The target was a heme-binding protein from Pseudomonadota.

Target sequence: MSRSIKRLAAGTAAAACLGLAGAAQADVFNQRMMSMELANDIAEAAVLACREKGHQTSAVVVDRAGNDRAVLRDNLAAVQTIQIAGDKARATVMSGTSSGNFRDNREDIRMEMNHVDGIIMLEGGLPIEVAGSMIGAVGVSGAPGGDLDEECAQAALDSVQERLDFAM

Starting antibody Fv, numbered sequentially along each chain: VH: EVQLQQSGAELVRPGASVKLSCTASGFTETSSITHWVKQRPEQGLEWIGRINLGEGSTRYAPKFQDKATITADTSSNTAYLQLSSLTSEDTAVYYCTRKDVGKDGLVDYWGQGTTLTVSS VL: DIQMTQTTSSLSASLGDRVTISCRASQDINGYLNWYQQKPDGTVKLLIYYADNLASGVPSRFSGSGSGTDYSLTISNLEQEDIATYFCQQGYRHTPTFGGGTKLEIK

Predicted complex (target, then binder):
């Protein structure tokens, strides 16, 4: 534009156009997605971490869009813990932070947000990150409190941390 | 009246341990999460950790994982911060705080602060 | 950890002025930013939470703004009682961190 105002040859000096072309918003973008195997390993590790602590739980891993990637329920965990674990994971994806942290920062709207399908403002959901970017979340439900559910989720993420680091 | 009342100032020697307290009164909500915060003039504010008094669970900042132990007595509505192996770097004012939901948004309550001096 | 930077450590202004205090995060914190006021006597209270929500009981002359890494606290019509140090604090990660504070004084 300003180029064509100045002596404006039709020429597109490749140099002149290059950096600004990169500023345009792309119509598509690339996004890392977790494999089924990683999602399943995280869910299993979370359930087993809770079992070791004496709790029967479900764990649900979702992708960045909130779609289920793995669902595991321990032998005696109530069936309702599947939905609750998934809703904690989706709250994590929606808020960009753990479901407990979302609740702690936005307790003022908790009653309203609990009417949103697929969201629950309870502790027990943690983001799954690669190189600082969230690729999904894990949610856990069935321990006596959401903070104990979150401990199980954290143990699961700790167990796969080297795999997340190498997925860069 | 809603209050967080902290224990009095402490003067202790390096290598000792100390246990600070924070007692809640006047709360009608079941808000049960109490946070501990350290303040030094040169370093500003640092989050130490928190306890859920109802569940007993704790979390700590990594820096304080081996320094601090947070406990509670639910019958007296009191949270405690124990600091071990004290050094001059532990000289600070220590606050407890809770958040709650007010009429038109969040509100918080802070204790008055407890001054800890670690001196040879 | 996420570092919070308040580059202005102290600020002088006159009664009635509009004052803006800045805070920068070392990474995107998605609006999970609180502002606290600490009076000279040590009293601390929450002013703004989640970037731009006014805490209960806080005067409307306080407001917050910002997104991503850059956030601001604005005090319109400065009053004597606003003499304090103002801290930003990110609540995005489970380890909250604070800015270094901006001390506000009245000329």
């Amino acid at each position: 534009m300003s180029r064509s105002i100045k002596r404006l040859a039709a020429g597109t000096a490749a140099a002149a156009c290059l950096g600004l072309a990169g500023a345009a918003q792309a119509d598509v973008f690339n996004q890392r997605m977790m494999s089924m195997e990683l999602a399943n390993d995280i869910a299993e590790a979370a359930v087993l971490a809770c079992r070791e602590k004496g709790h029967q739980t479900s764990a649900v891993v979702v992708d960045r869009a909130g779609n289920d990637r793995a669902v595991l329920r321990d032998n005696l965990a109530a069936v309702q813990t599947i939905q609750i674990a998934g809703d904690k994971a989706r709250a994590t994806v929606m808020s960009g932070t753990s479901s407990g942290n979302f609740r702690d920062n936005r307790e003022d709207i908790r009653m309203e947000m609990n009417h949103v399908d697929g969201i629950i403002m309870l502790e027990g959901g943690l983001p799954i990150e690669v190189a600082g970017s969230m690729i999904g979340a894990v949610g856990v439900s069935g321990a006596p409190g959401g903070d104990l559910d979150e401990e199980c989720a954290q143990a699961a993420l700790d167990s796969v941390q080297e795999r997340l680091d190498f997925a860069m | 009246e809603v209050q967080l009342q902290q224990s009095g100032a402490e003067l202790v020697r390096p290598g000792a341990s100390v246990k600070l307290s924070c007692t809640a009164s006047g709360f009608t909500e079941t808000s049960s999460i109490t946070h501990w915060v350290k303040q030094r003039p040169e370093q500003g504010l640092e989050w130490i950790g928190r306890i859920n008094l109802g569940e007993g669970s704790t979390r700590y900042a990594p820096k304080f994982q081996d320094k601090a132990t947070i406990t509670a007595d639910t019958s007296s509505n009191t949270a405690y911060l124990q600091l071990s192996s004290l050094t001059s770097e532990d000289t600070a004012v220590y606050y407890c705080t809770r958040k709650d939901v007010g009429k038109d948004g969040l509100v918080d309550y802070w204790g008055q602060g407890t001054t800890l001096t670690v001196s040879s | 950890d996420i570092q919070m930077t308040q580059t202005t450590s102290s600020l002088s202004a006159s009664l009635g002025d509009r004052v803006t205090i800045s805070c920068r995060a070392s990474q995107d914190i998605n609006g999970y930013l609180n502002w606290y006021q600490q009076k000279p006597d040590g009293t601390v209270k929450l002013l703004i939470y989640y970037a731009d929500n006014l805490a209960s009981g806080v005067p409307s002359r306080f407001s917050g703004s910002g997104s991503g890494t850059d956030y601001s606290l604005t005090i319109s019509n400065l009053e004597q009682e606003d003499i304090a140090t103002y801290f930003c604090q990110q609540g995005y990660r489970h380890t909250p961190t604070f800015g270094g504070g901006t001390k506000l004084e009245i000329k």

All structures and binding effects here were computed, and none was measured experimentally.

Round 1 made VH R50→N in CDR-H2, and predicted affinity was far lower. The arginine had formed a salt bridge with target E123. Asparagine is shorter and uncharged, and the variant could not be placed reliably on the target. The charge pair probably helped anchor the complex, and R50 stayed.

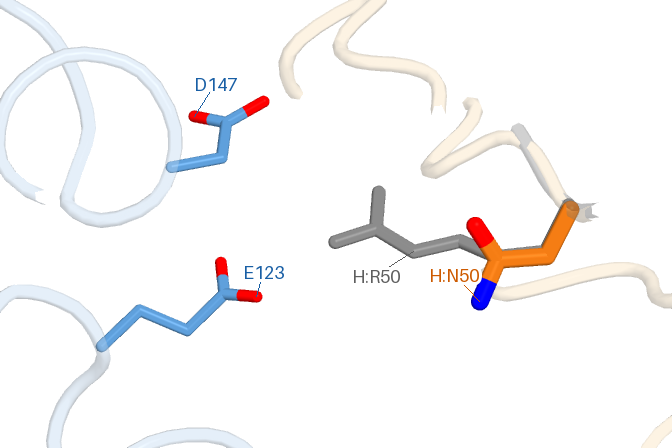
VH R50→N laid onto the earlier pose near target E123 and D147, with the old side chain gray, the new one orange and target residues blue. Only one of the repeated predictions is pictured each time, with dashes for its possible hydrogen bonds; the description keeps to bonds found in a majority of the models.

Round 2 tried VL R93→Y in CDR-L3, which left computed binding about level. A salt bridge with target E129 gave way to a glancing contact with target N101. This charge pair appeared dispensable, but tyrosine offered no advantage and was not kept.

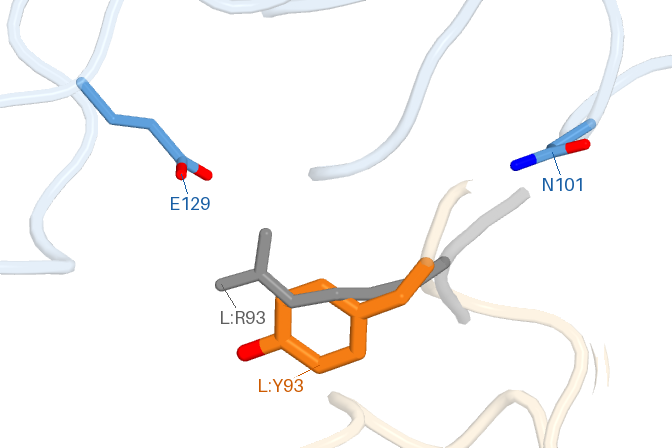
VL R93→Y with target N101 and E129.

In round 3, VL P96→Y in CDR-L3 brought a large predicted gain. Proline had made no lasting contact, whereas tyrosine hydrogen-bonded to N101 and N105 in a target helix. VH R50 also gained a salt bridge with target D104, while VL Y92 stopped resting against target G96. A long side chain with a polar tip seemed to reach partners that proline could not. This became the running best.

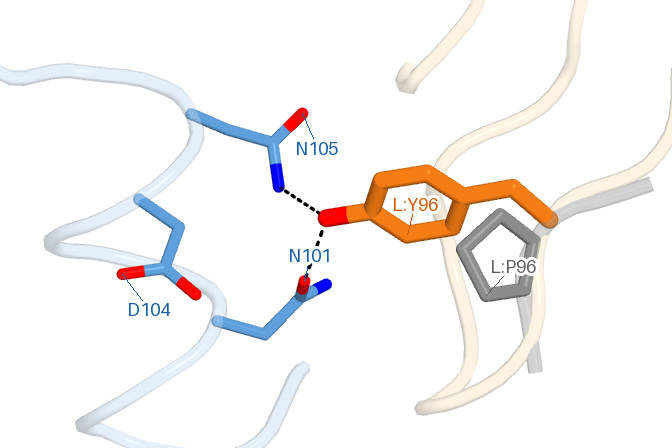
VL P96→Y with target N101, D104 and N105.

Round 4 combined VL N30→G in CDR-L1 with VL Y96→V, and the pair was predicted to bind more weakly than the running best. N30 had only brushed target S95 and G96, and glycine made no persistent contact. Valine lost the hydrogen bonds to target N101 and N105. That looked the likelier cost, although the two effects could not be separated. Neither substitution was kept.

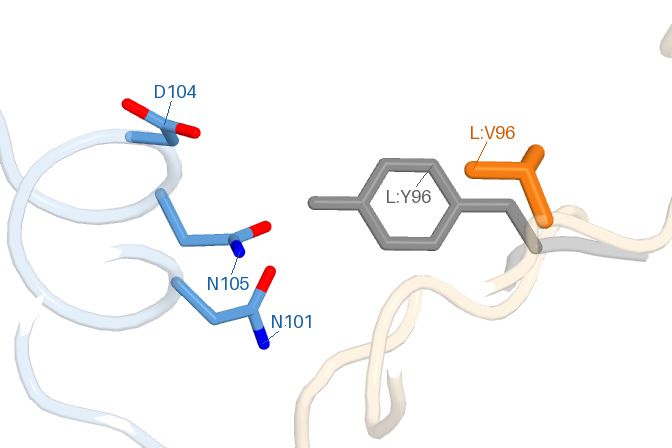
VL Y96→V with target N101, D104 and N105.

Round 5 tested VL Y96→S alone, and computed binding went down. Serine retained a hydroxyl but made no stable contact with target N101 or N105. Elsewhere, VH E29 approached the like-charged target E107, and VH E55 moved away from target D147. The hydroxyl evidently needed the ring's reach, so Y96 remained.

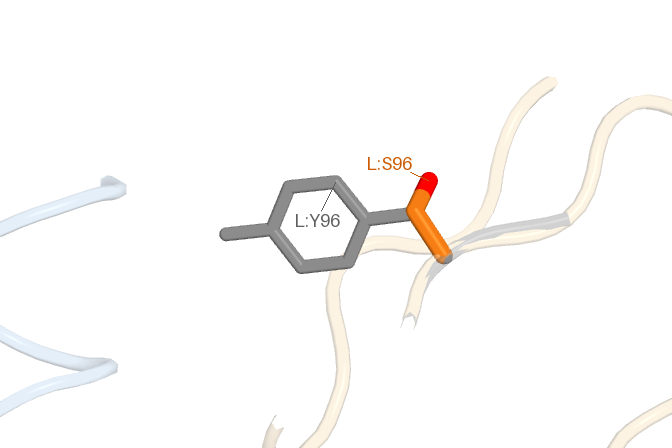
VL Y96→S, with the old binder laid onto the new pose and no target residue close enough to be drawn.

With VL Y50→D in CDR-L2, round 6 left predicted affinity essentially unchanged. The ring had lain against target R106, and aspartate formed a salt bridge with it instead. VH S32 and the backbone of VH I33 gained hydrogen bonds to target E107, but VH V101 lost its packing there, as did VL Y32 against target N105. The gains and losses may have cancelled, and the running best stood.

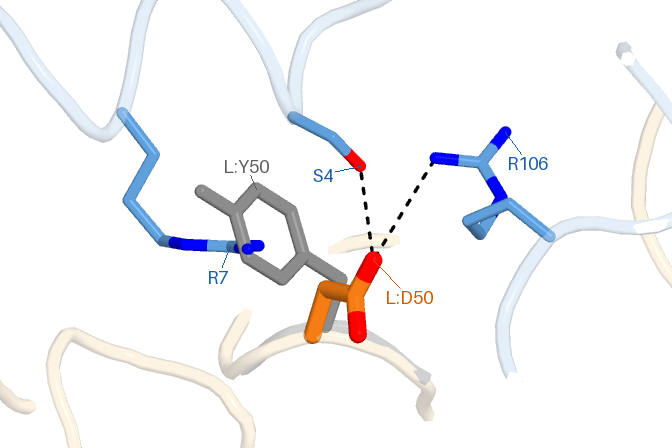
VL Y50→D with target S4, R7 and R106, the old binder laid onto the new pose.

Round 7 paired VL G31→L in CDR-L1 with VL R93→S, and predicted affinity was higher. Position 31 had no sustained target contact before or after. S93 gave up the salt bridge with target E129 and hydrogen-bonded through its backbone to target N101, while VL Y92 took over E129 with a hydrogen bond. VL N30 replaced Y92 in bonding to the target G96 backbone. In VH, the T58 backbone bonded to target D147, and E55 drew away from that like charge. The loops may have settled into a better fit, but neither substitution could be credited alone. Both entered the running best.

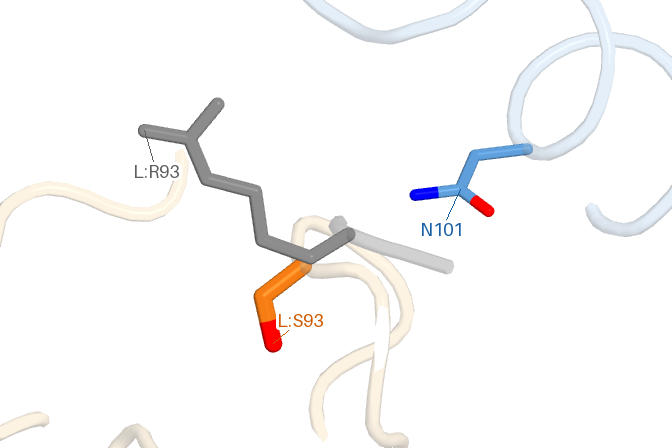
VL R93→S with target N101, the old binder laid onto the new pose.

Round 8 introduced VH S57→Y in CDR-H2, for a predicted loss. Serine had hydrogen-bonded to target E123 while sitting against target D147. Tyrosine contacted target D147 and L148 but dropped the hydrogen bond. The VH T58 bond to D147 and the VH R59 salt bridge with E123 also disappeared, and VH E55 came near D147 again. A new bond from VH H35 to target D104 apparently did not compensate, and serine was retained.

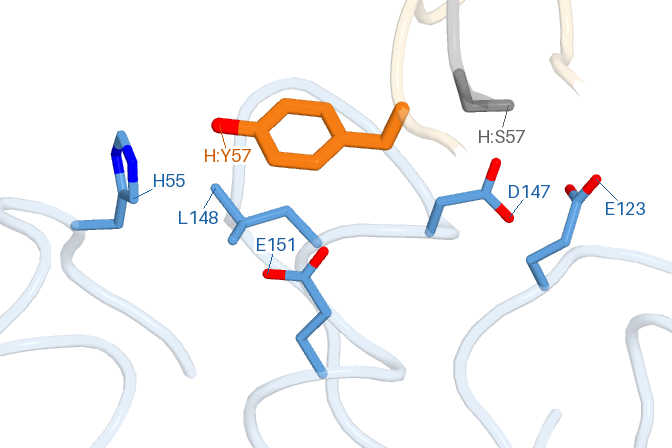
VH S57→Y with target H55, E123, D147, L148 and E151.

Round 9 put VH S57→I at the same site, and computed binding fell sharply. Isoleucine also leaned on target D147 and L148 with no hydrogen bond to E123. Again VH T58 lost its bond and VH E55 neared D147, although VH R50 gained a salt bridge with that aspartate. VL N30 and Y96 lost contacts too. A branched hydrocarbon seemed a poor match for this acidic patch, and it was dropped.

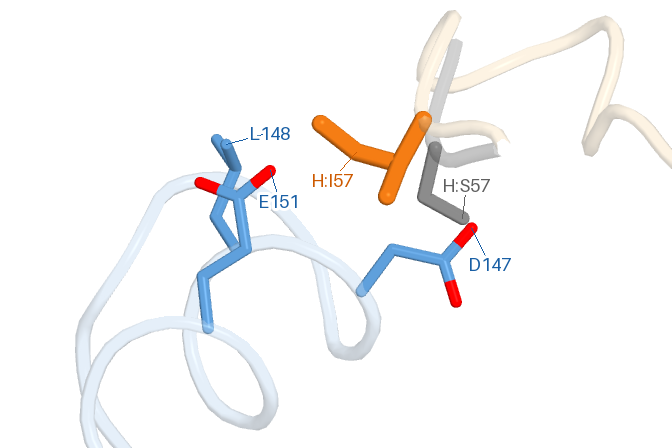
VH S57→I with target D147, L148 and E151, the old binder laid onto the new pose.

In round 10, VH S57→P together with VL G91→L in CDR-L3 was predicted to bind much more weakly. Proline stayed against target D147, but the hydrogen bonds from position 57 to target E123 and from VH T58 to D147 were gone. L91 kept glycine's backbone bond to target N105 and added side-chain contact there. Its share of the loss was unknown, but every replacement of S57 had broken the same bonds. Neither substitution was carried forward.

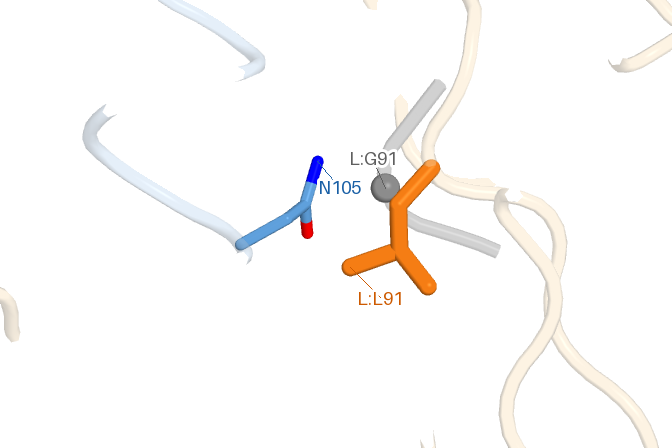
VL G91→L with target N105.

Round 11 joined VH G105→S in CDR-H3 to VL Y92→F in CDR-L3, with no clear change in predicted affinity. Serine grazed target D108, where glycine had made no regular contact. Phenylalanine preserved the backbone bonds to target T97 and N101 and the packing against T97. Without the hydroxyl, the bond to target E129 vanished, and VL N30 also lost its bond to target G96. The pair was set aside.

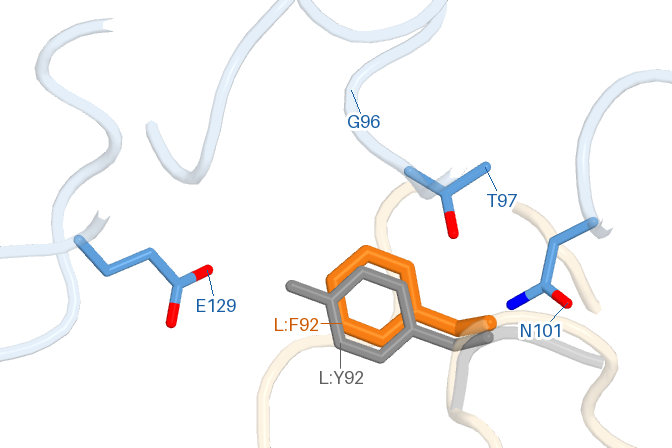
VL Y92→F with target G96, T97, N101 and E129.

Round 12 combined VH I33→V in CDR-H1 with VL Y92→F, and the result was comparable to the running best by the score. Isoleucine had only skimmed target R103 and D104, and valine skimmed D104 alone. F92 behaved as before, with the same bonds lost. Taken with round 11, this suggested that the ring and backbone at VL 92 mattered more than the hydroxyl. The running best was unchanged.

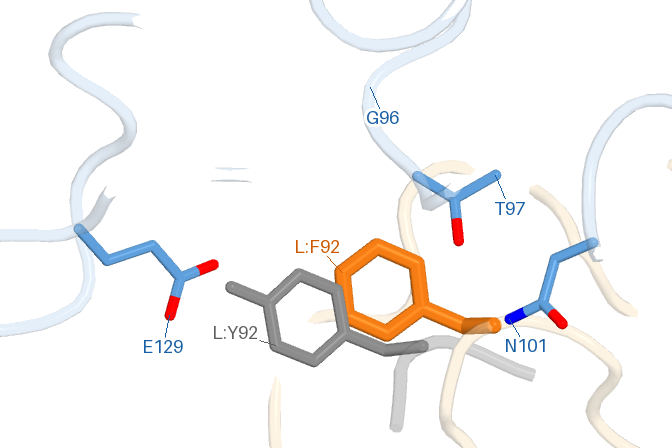
VL Y92→F with target G96, T97, N101 and E129.

Round 13 made VH I33→Y, and computed binding went up. Where isoleucine had made marginal contact, the ring lay against target R103, D104 and E123 and hydrogen-bonded to E123. New hydrogen bonds also ran from VH S31 to target R110, VH H35 to target D104 and VH R50 to target N101. R50 was no longer close to the like-charged target R103, though VH R59 lost its salt bridge with E123. Tyrosine probably filled an underused space while offering a donor to the carboxylate. This became the running best.

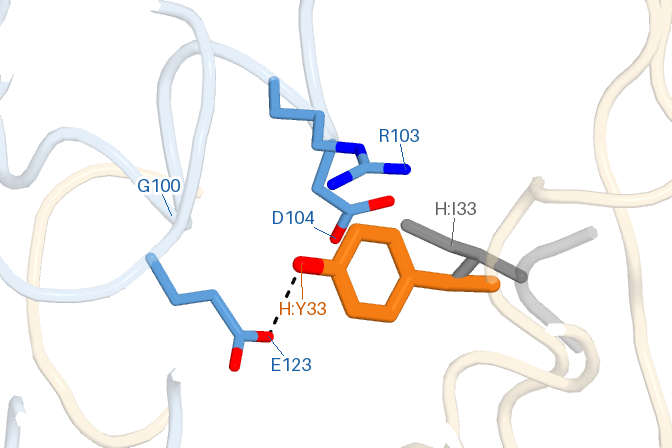
VH I33→Y with target G100, R103, D104 and E123.

In round 14, VH Y33→L with VL G91→I was inferior by the score. Leucine kept contact with target D104 but not with R103 or E123. I91 pressed against target N105 but lacked glycine's backbone bonds to N101 and N105. VH E29 and S31 lost their hold on target R110, and VH H35 lost D104. New links from VH R59 to target E123 and VL H94 to target E150 did not appear to offset this. Either substitution could have been responsible, and both were discarded.

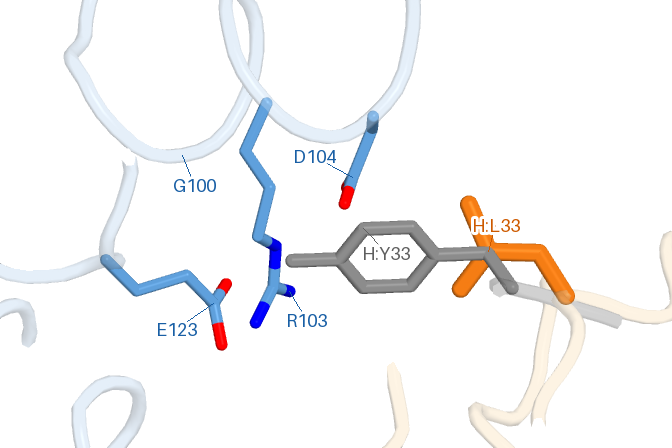
VH Y33→L with target G100, R103, D104 and E123.

Round 15 tried VL Y96→D, and predicted affinity was lower. Tyrosine had by then been hydrogen-bonding to target N101, D104 and N105, with its ring against N101 and D104. Aspartate lost all of this and placed a negative charge near D104, while VH E55 lost a salt bridge with target R103. Short reach, shared with valine and serine, was the likely problem, perhaps compounded by repulsion. Y96 stayed.

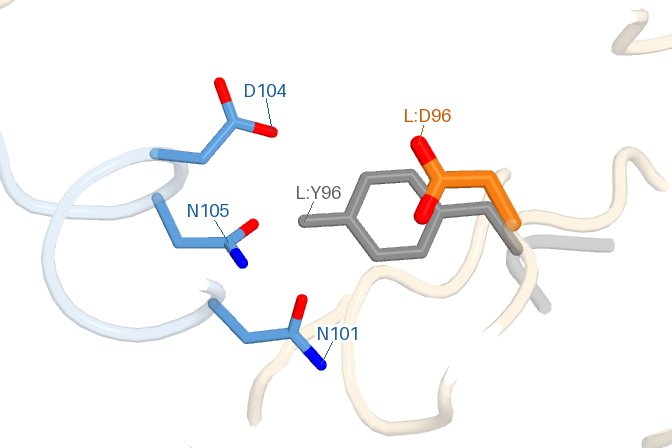
VL Y96→D with target N101, D104 and N105.

Round 16 paired VL Y49→D in the framework with VL A51→V in CDR-L2, giving a predicted loss. Y49 had both lain against and hydrogen-bonded to target D108. Aspartate faced it with a like charge instead, and VH V101 also lost contact with D108. Position 51 stayed clear of the target, so D49 was the more plausible cause, though it was not tested alone. Neither was kept.

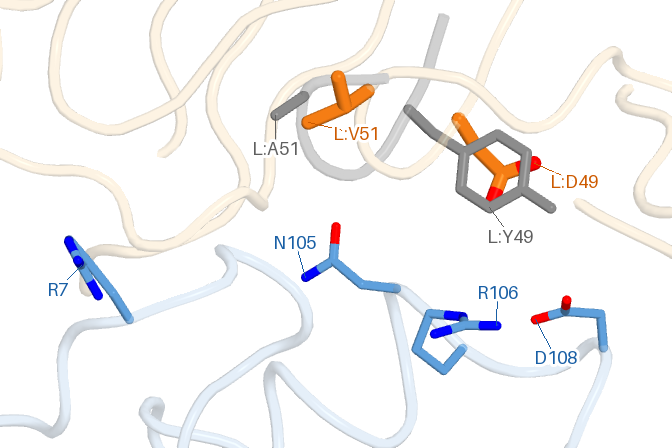
VL Y49→D and VL A51→V with target R7, N105, R106 and D108.

The overall best was the round 13 design, carrying VH I33→Y and VL G31→L, R93→S and P96→Y. It had a confidently modelled interface and was predicted to bind far more tightly than the start.

Final sequence: VH: EVQLQQSGAELVRPGASVKLSCTASGFTETSSYTHWVKQRPEQGLEWIGRINLGEGSTRYAPKFQDKATITADTSSNTAYLQLSSLTSEDTAVYYCTRKDVGKDGLVDYWGQGTTLTVSS VL: DIQMTQTTSSLSASLGDRVTISCRASQDINLYLNWYQQKPDGTVKLLIYYADNLASGVPSRFSGSGSGTDYSLTISNLEQEDIATYFCQQGYSHTYTFGGGTKLEIK

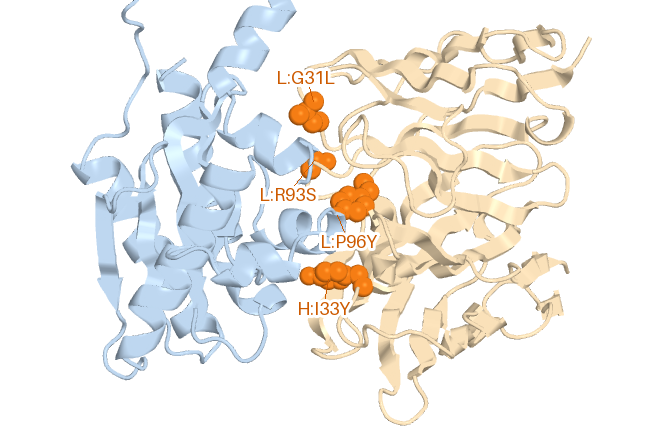
The whole final complex, with the target pale blue, the binder pale orange and side chains that differ from the start as orange spheres.

The predictions favored a binder that engaged the target's N101–N105 helix and neighboring E123 with long, hydrogen-bonding side chains. Tyrosines at VL 96 and VH 33 had the clearest support, each bringing a predicted gain on its own. The acidic patch around target E123 and D147 was best met by arginine at VH 50 and a small hydroxyl side chain at VH 57. With less direct evidence, the predictions also favored tyrosine at VL 49 against target D108, glycine at VL 91, and VL L31 with S93 as a pair.

The salt bridge to target E129 appeared optional, VL 92 tolerated phenylalanine, and target R106 accepted either a ring or an acid at VL 50. The predictions disfavored removing the charge at VH 50, adding bulk at VH 57, shortening VL 96, and placing acidic side chains beside target D104 or D108.